Designing a minibinder against a single-stranded DNA-binding protein

The target is a single-stranded DNA-binding protein from Micrococcales, possibly one domain of it: MTNGVTITVVGWAATDPREVVGEGVPFTSFRVASTPRRYDARAGAWQDGRTEWFTVKAFRDTAVNVAGSVRKGDPVVVHGRLRTEEWDTESGPRTGLVVDAGAVGHDLSRGTAVFTRRTHATAEAPADTGAVTS

The starting binder has 93 residues: GPEPSPEFQARFDALQAEVLRIVREAARRLRRRIEYVFVPEPPLEETGDPDWKVSLWVRLGDRSLSYHVGAADAAELAGYREKILERLRRFLQ

Co-folded model of the target and the binder:
């Protein structure tokens, strides 16, 4: 096994997936919010805990299928590799959690979904995406 | 399914064009073929942050570099051009 962290996130799509097909393989990303429930004995009721935010990223066939299937507000289960990502801003660097998705599905504890099997020609498995030479 | 608004698409296209200018300039300066993935991610509405997160992934052999920057539009992204070019120069040496 390689080093790394595998995670399963149960939550809600906070954005619509954006499919990007530049000079390489299909790519999509969307945001997932996961808000655990906790019992609060003082209130005698279940309360929302702190929302955790993840950016879910997918490539190739997974990206296309996610972009065609998941919409903002959908309940989702995401399984994949967890990493942090840092980006520069004018106010300094920021970080966020990213899941490189191996699988994405609707959370059927929250509703139903219609599955359509996708049939397509076998795609090549390139390691990288587009390239610029001139 | 739902399509992006014309305003969203225009901003996406402008960011993509600026990244392409940067990568083409890097390829020209370094006389190298640059394999890359460009990913602009829209602003995080829940935070009120106007920035897009623009990701550039570059590969050389079995090594990769990822560079990420927040920019509200293509003009702001252009302000990172020299920083991005220097990072790519060091990586591609």
């Amino acid at each position: 096994m390689t080093n790394g962290v595998t995670i399963t996130v149960v939550g809600w799509a906070a954005t619509d997936p954006r499919e990007v097909v530049g000079e390489g393989v299909p790519f999509t990303s969307f945001r997932v919010a996961s808000t655990p429930r906790r019992y609060d004995a003082r209130a005698g009721a279940w309360q929302d805990g702190r929302t955790e935010w993840f950016t879910v990223k997918a490539f190739r066939d997974t990206a296309v299928n996610v972009a065609g299937s998941v919409r903002k507000g959908d309940p989702v289960v995401v399984h994949g590799r967890l990493r942090t990502e840092e980006w520069d801003t004018e106010s300094g660097p920021r970080t966020g959690l990213v899941v490189d998705a191996g699988a994405v599905g609707h959370d059927l504890s929250r509703g139903t979904a219609v599955f359509t099997r996708r049939t397509h020609a076998t795609a090549e498995a390139p390691a990288d995406t587009g390239a610029v030479t001139s | 399914g739902p399509e992006p608004s014309p305003e969203f698409q225009a901003r996406f296209d402008a960011l993509q064009a600026e990244v392409l200018r940067i990568v083409r300039e890097a390829a020209r300066r370094l006389r190298r073929r640059i394999e890359y993935v460009f990913v602009p991610e829209p602003p995080l509405e829940e935070t009120g942050d106007p920035d897009w997160k623009v990701s550039l992934w570059v590969r050389l052999g079995d090594r990769s570099l990822s560079y990420h920057v927040g920019a509200a539009d293509a003009a702001e992204l252009a302000g990172y051009r020299e920083k991005i070019l220097e990072r790519l120069r060091r990586f591609l040496q």

The site lies across the target's strands and adjoining loops. There the target mixes aromatic residues (F27, W53, W87) with basic ones (R18, R31, K57, R94) and acidic ones (E23, E85, D88, E90). At the start, binder V39 rests on target F27, binder K53 and H68 lie against target W87, and the binder's third strand makes backbone hydrogen bonds with target D88. All structures and outcomes here are computed, and none is measured. Each trial makes replacements in the best binder so far, the incumbent, and is compared with it.

Trial 1. G1→D changes the binder's first residue, which grazes target R71. The predicted effect is neutral, so the incumbent stays. The aspartate only brushes target D16, suggesting that this terminus is too peripheral to matter much.

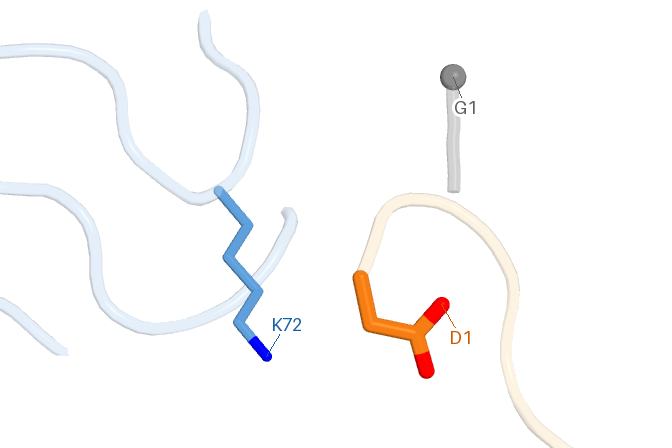
G1→D near target K72, with the old binder laid onto the new pose; close-ups show old side chains in gray, new ones in orange and target residues in blue. Throughout, dashed lines are the polar contacts of just the one model drawn; the text follows the consensus of the predictions, so the two can differ.

Trial 2. E35→D/P42→D alters a first-strand glutamate with no persistent target contact and a loop proline resting on target R18. The prediction is essentially unchanged. The pose shifts, binder D35 remains unengaged, and binder D42 forms a salt bridge with target R18. An exposed ion pair competes with water and may be worth no more than the packing it replaces.

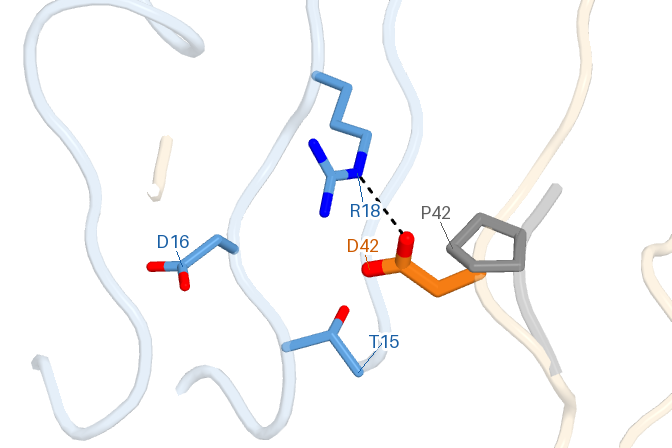
P42→D with target T15, D16 and R18.

Trial 3. Y36→W/D51→Y replaces a first-strand tyrosine that skims target E23 and V132 and a loop aspartate that skims target T89. The result is a large predicted gain, and this design becomes the incumbent. Binder W36 lies against target G22 and E23 and makes backbone hydrogen bonds with target E23 and G24. Binder Y51 packs against target W87 and T89 and hydrogen-bonds to target W87 and R94. Two marginal positions appear to become anchors, though this trial alone cannot divide the credit.

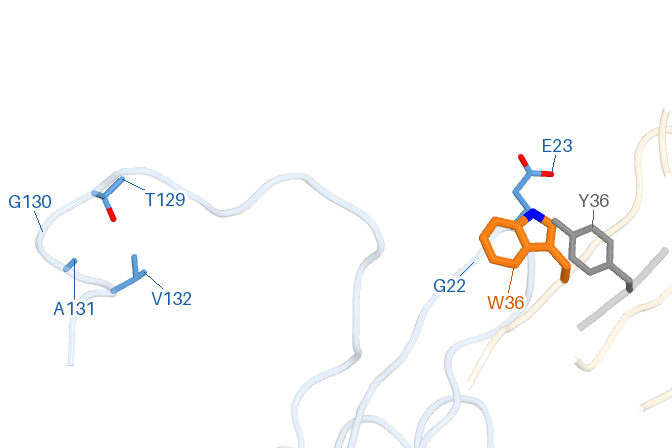
Y36→W with target G22, E23, T129, G130, A131 and V132.

Trial 4. L44→P changes a loop leucine nestled against target T15, R31 and W53. The variant is expected to be a weaker binder. Proline keeps only a glancing contact with target R31, probably because its short ring cannot reach the surface that leucine covers. It may also constrain the loop unfavorably.

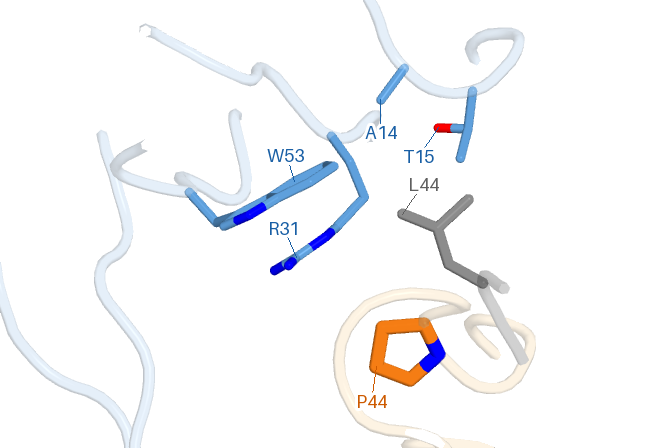
L44→P with target A14, T15, R31 and W53.

Trial 5. E46→Q/K53→E alters a loop glutamate lying on target W53 and a second-strand lysine that pairs with target E85 and rests on target W87. A large predicted loss follows. The variant cannot be placed reliably on the target, so its contacts are unknown. Turning lysine into an acid beside target E85 plausibly brings repulsion, but the two replacements are not separated.

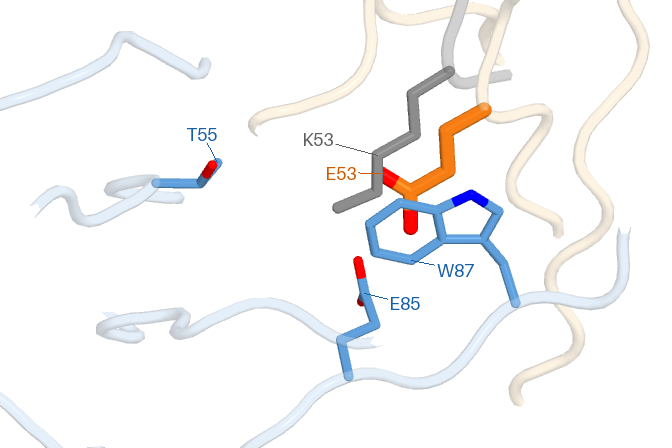
K53→E with target T55, E85 and W87.

Trial 6. F8→M replaces a first-helix phenylalanine that just reaches target R18. Predicted binding stays about level, and the replacement is not kept. Methionine finds no lasting target contact, which suggests that the ring contributes little to the incumbent's interface.

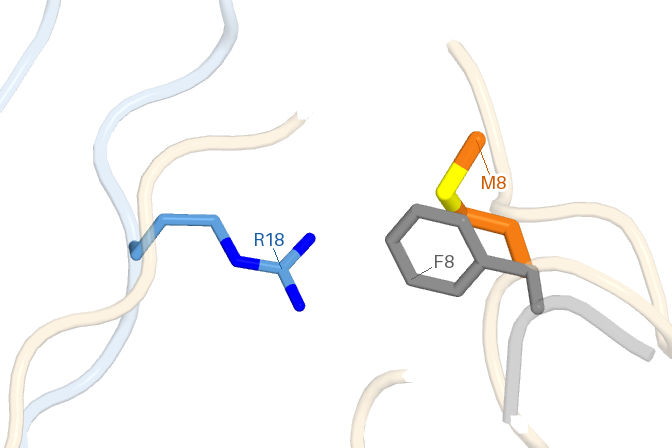
F8→M with target R18.

Trial 7. W36→D/H68→N changes the tryptophan on the target's G22–G24 loop and a third-strand histidine that packs against target E85 and W87 and hydrogen-bonds to target E85 and D88. The predicted effect is strongly negative. Binder N68 keeps most of those contacts and adds a bond to the backbone of target E86, whereas binder D36 hardly reaches the loop and loses its backbone bonds. Lost ring packing and a new acid near target E23 are likely causes, although the asparagine may contribute.

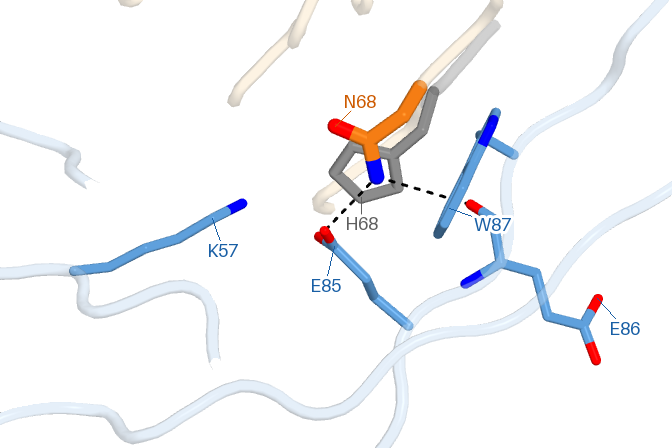
H68→N with target K57, E85, E86 and W87.

Trial 8. E35→D/V69→T alters a glutamate that now rests on target E23 and G24 and a third-strand valine at the fringe of target W87 and D88. This design is expected to be a much weaker binder. The pose shifts, binder D35 sits near the like charge of target E23, and binder W36 loses its backbone bonds to that loop. Binder T69 remains marginal. Repulsion may dislodge the strand, but since E35→D is tolerated in the setting of trial 2, the threonine could also be responsible.

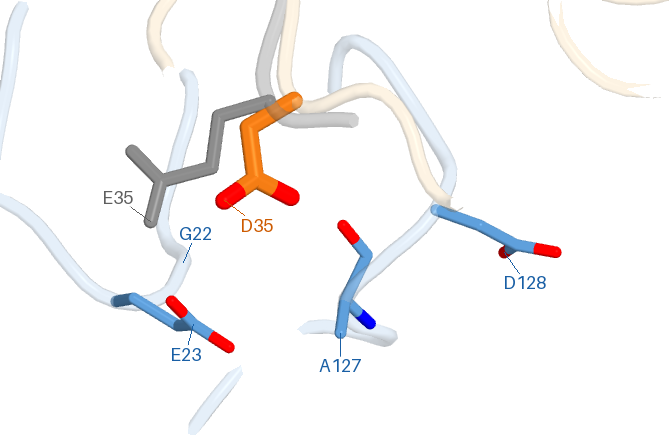
E35→D with target G22, E23, A127 and D128, the old binder laid onto the new pose.

Trial 9. R33→E reverses the charge of a loop arginine that forms a salt bridge with target E23. The outcome is a predicted loss. The glutamate has no stable partner on the target, suggesting that this acidic stretch prefers a positive neighbor.

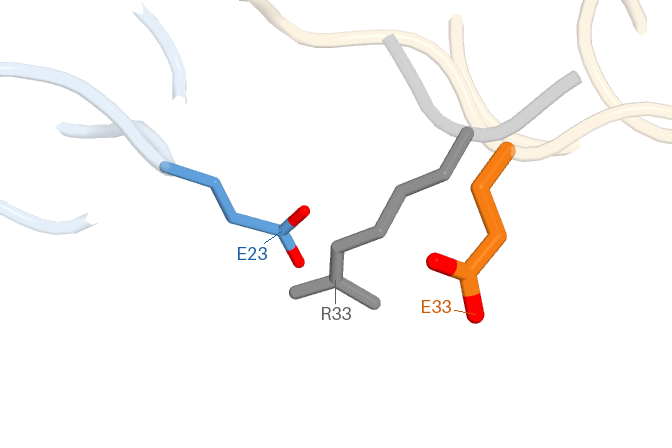
R33→E with target E23.

Trial 10. P40→M replaces a first-strand proline in faint contact with target R18. Neither gain nor loss is predicted, and the incumbent remains. Methionine touches that arginine just as lightly. Nearby, binder F38 gains a backbone bond to target V21 while binder V37 leaves target F27, changes that may offset each other.

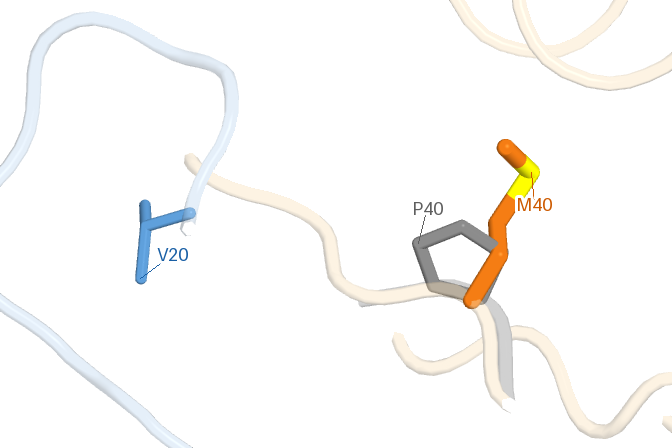
P40→M with target V20.

Trial 11. W36→H/E76→Y changes the tryptophan bound along target G22–G24 and a second-helix glutamate close to the like-charged target E90. The predicted effect is negative. Binder Y76 settles against target E90, but binder H36 only grazes the loop and makes neither backbone bond. Any benefit from removing the repulsion seems to be outweighed by a looser hold on the loop.

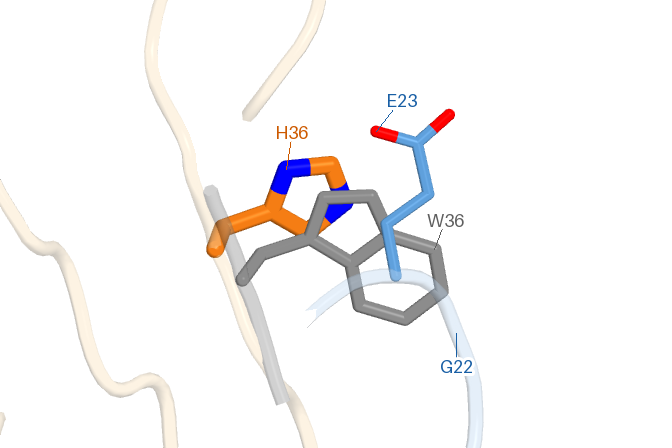
W36→H with target G22 and E23.

Trial 12. E41→H/K53→I replaces a first-strand glutamate hydrogen-bonded to target S29 and the lysine that engages target E85 and W87. A weaker binder is expected. Binder H41 still bonds to target S29, and binder I53 still lies on target W87, but the salt bridge to target E85 is gone. As in trial 5, the lysine's charge seems to matter, though neither trial isolates it.

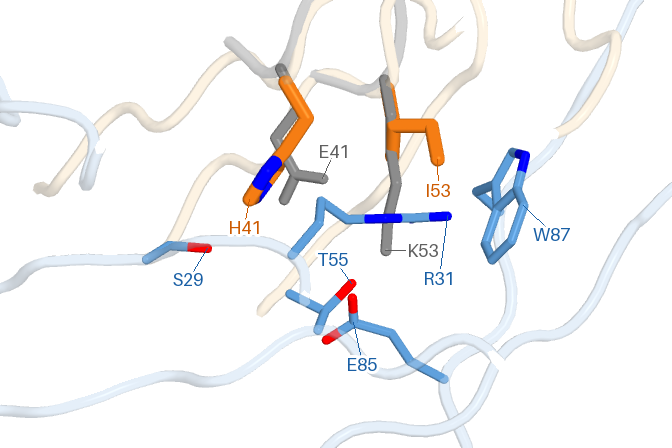
E41→H/K53→I with target S29, R31, T55, E85 and W87.

Trial 13. E46→L/H68→R alters the glutamate on target W53 and the histidine beside target E85, W87 and D88. Together they give a predicted loss. Binder L46 retains the contact with target W53. Binder R68 gains a salt bridge with target E85 but also approaches the positive target K57. Where opposite charges sit so close together, attracting one may mean repelling the other, although the leucine could share the blame.

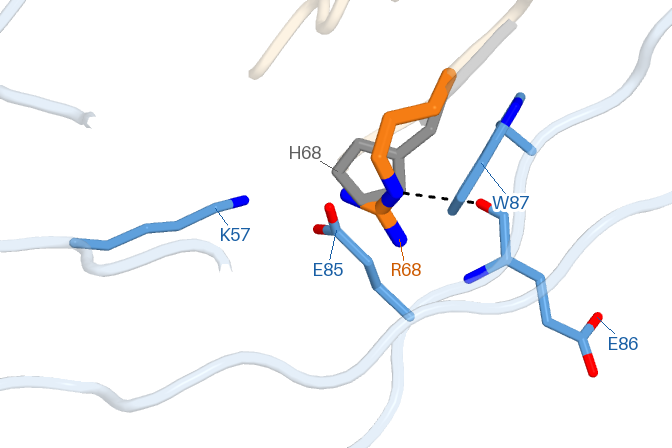
H68→R with target K57, E85, E86 and W87.

Trial 14. F38→Q/Y51→D replaces a first-strand phenylalanine resting on target V20 and the tyrosine that meets target W87, T89 and R94. The predicted loss is large. No dependable pose emerges, so new contacts cannot be assigned. Exchanging two rings for smaller polar groups probably removes useful packing, in shares that remain unknown.

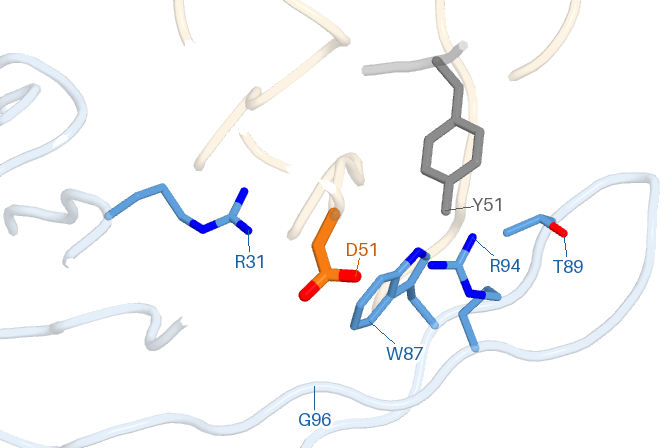
Y51→D with target R31, W87, T89, R94 and G96, the variant laid onto the earlier design's pose.

Trial 15. W36→Y restores the starting residue in place of the tryptophan that lies along target G22–G24. The variant is expected to bind more weakly. Tyrosine keeps the backbone bond to target E23 but loses the packing and the bond to target G24. This single replacement shows that tryptophan contributes to the predicted gain of trial 3, perhaps because its broader ring steadies the pairing of the backbones.

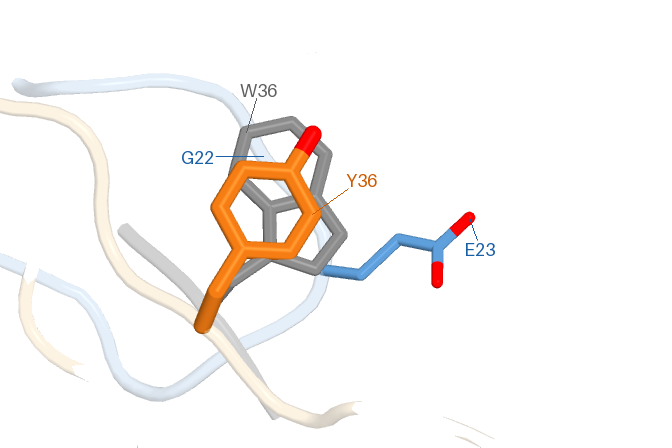
W36→Y with target G22 and E23.

Trial 16. Y51→W enlarges the residue that packs against target W87 and T89 and hydrogen-bonds to target W87 and R94. Here the predicted effect is negative. Tryptophan lies against all three but makes neither hydrogen bond. Aromatic bulk alone appears insufficient, and tyrosine's hydroxyl may suit this partly polar patch.

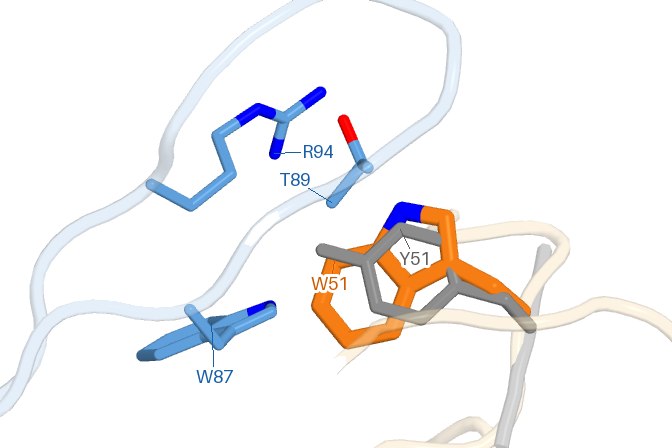
Y51→W with target W87, T89 and R94.

Trial 17. Y51→V puts a small branched side chain in place of the same tyrosine, amid target W87, T89 and R94. A loss is predicted. Valine contacts only target R94 and forms no hydrogen bond there. Together with trial 16, this suggests that the position benefits from both reach and a polar tip.

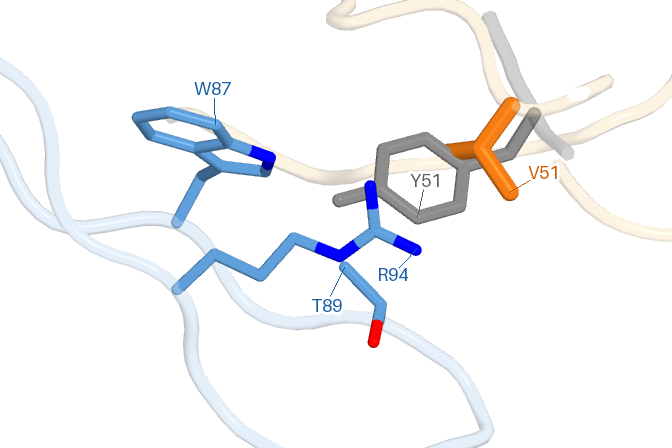
Y51→V with target W87, T89 and R94.

Trial 18. R11→E reverses the charge of a first-helix arginine that has no persistent target contact. The result is a large predicted gain, and the variant becomes the incumbent. Binder E11 has no such contact either, but the pose shifts. Binder L20 now rests on target E23, binder R24 takes over the salt bridge to it from binder R33, and binder E35 moves onto target V25. Contacts at position 11 do not explain the gain, which may come indirectly from overall charge or helix placement.

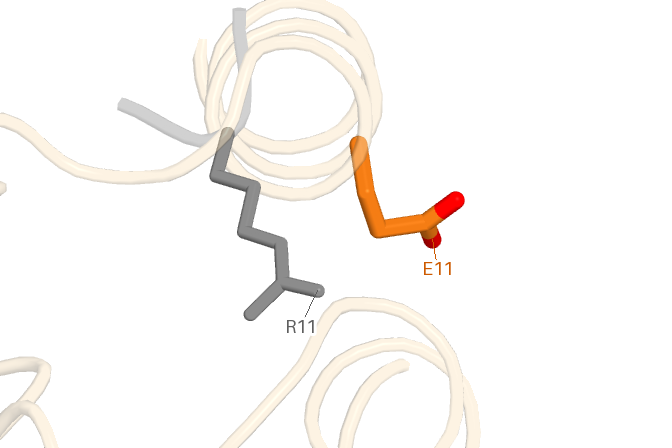
R11→E, with the old binder laid onto the new pose and no target residue near enough to draw.

The best design is that of trial 18, carrying R11→E/Y36→W/D51→Y. Its interface is modelled with confidence, and it is expected to be a much stronger binder than the start.

Its sequence is: GPEPSPEFQAEFDALQAEVLRIVREAARRLRRRIEWVFVPEPPLEETGDPYWKVSLWVRLGDRSLSYHVGAADAAELAGYREKILERLRRFLQ

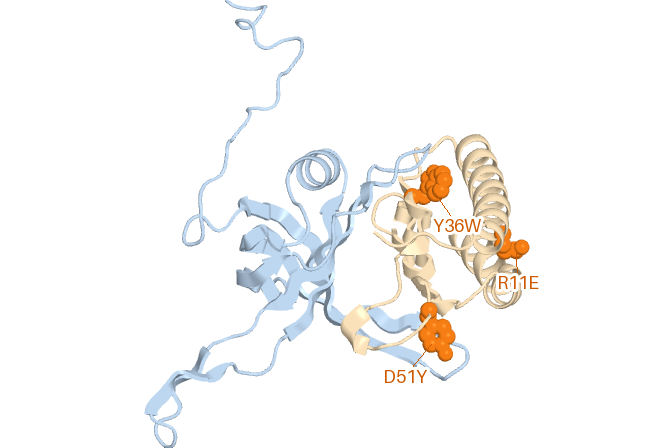
The whole final complex, with the target in pale blue, the binder in pale orange and the side chains that differ from the start as orange spheres.

The predictions favor a binder with two aromatic anchors. Tryptophan is preferred at binder position 36, where it finally lies on target E23 and G24 and pairs its backbone with target V25. Tyrosine is preferred over tryptophan or valine at binder position 51, apparently because it both packs and hydrogen-bonds, in the final pose with target T89 and S91 respectively. Between these anchors, binder V37 and V39 cover target F27, and binder L44 reaches target R31 and W87.

The predictions also favor keeping a positive partner for target E23, along with lysine at binder position 53 and histidine at 68 beside target E85 and W87, though the evidence for those two comes from paired replacements. Away from the interface, they prefer glutamate to arginine at binder position 11. They disfavor smaller side chains at the anchors, proline at binder position 44 and, probably, new acids facing target E23 or E85. An added salt bridge does not by itself ensure a predicted gain.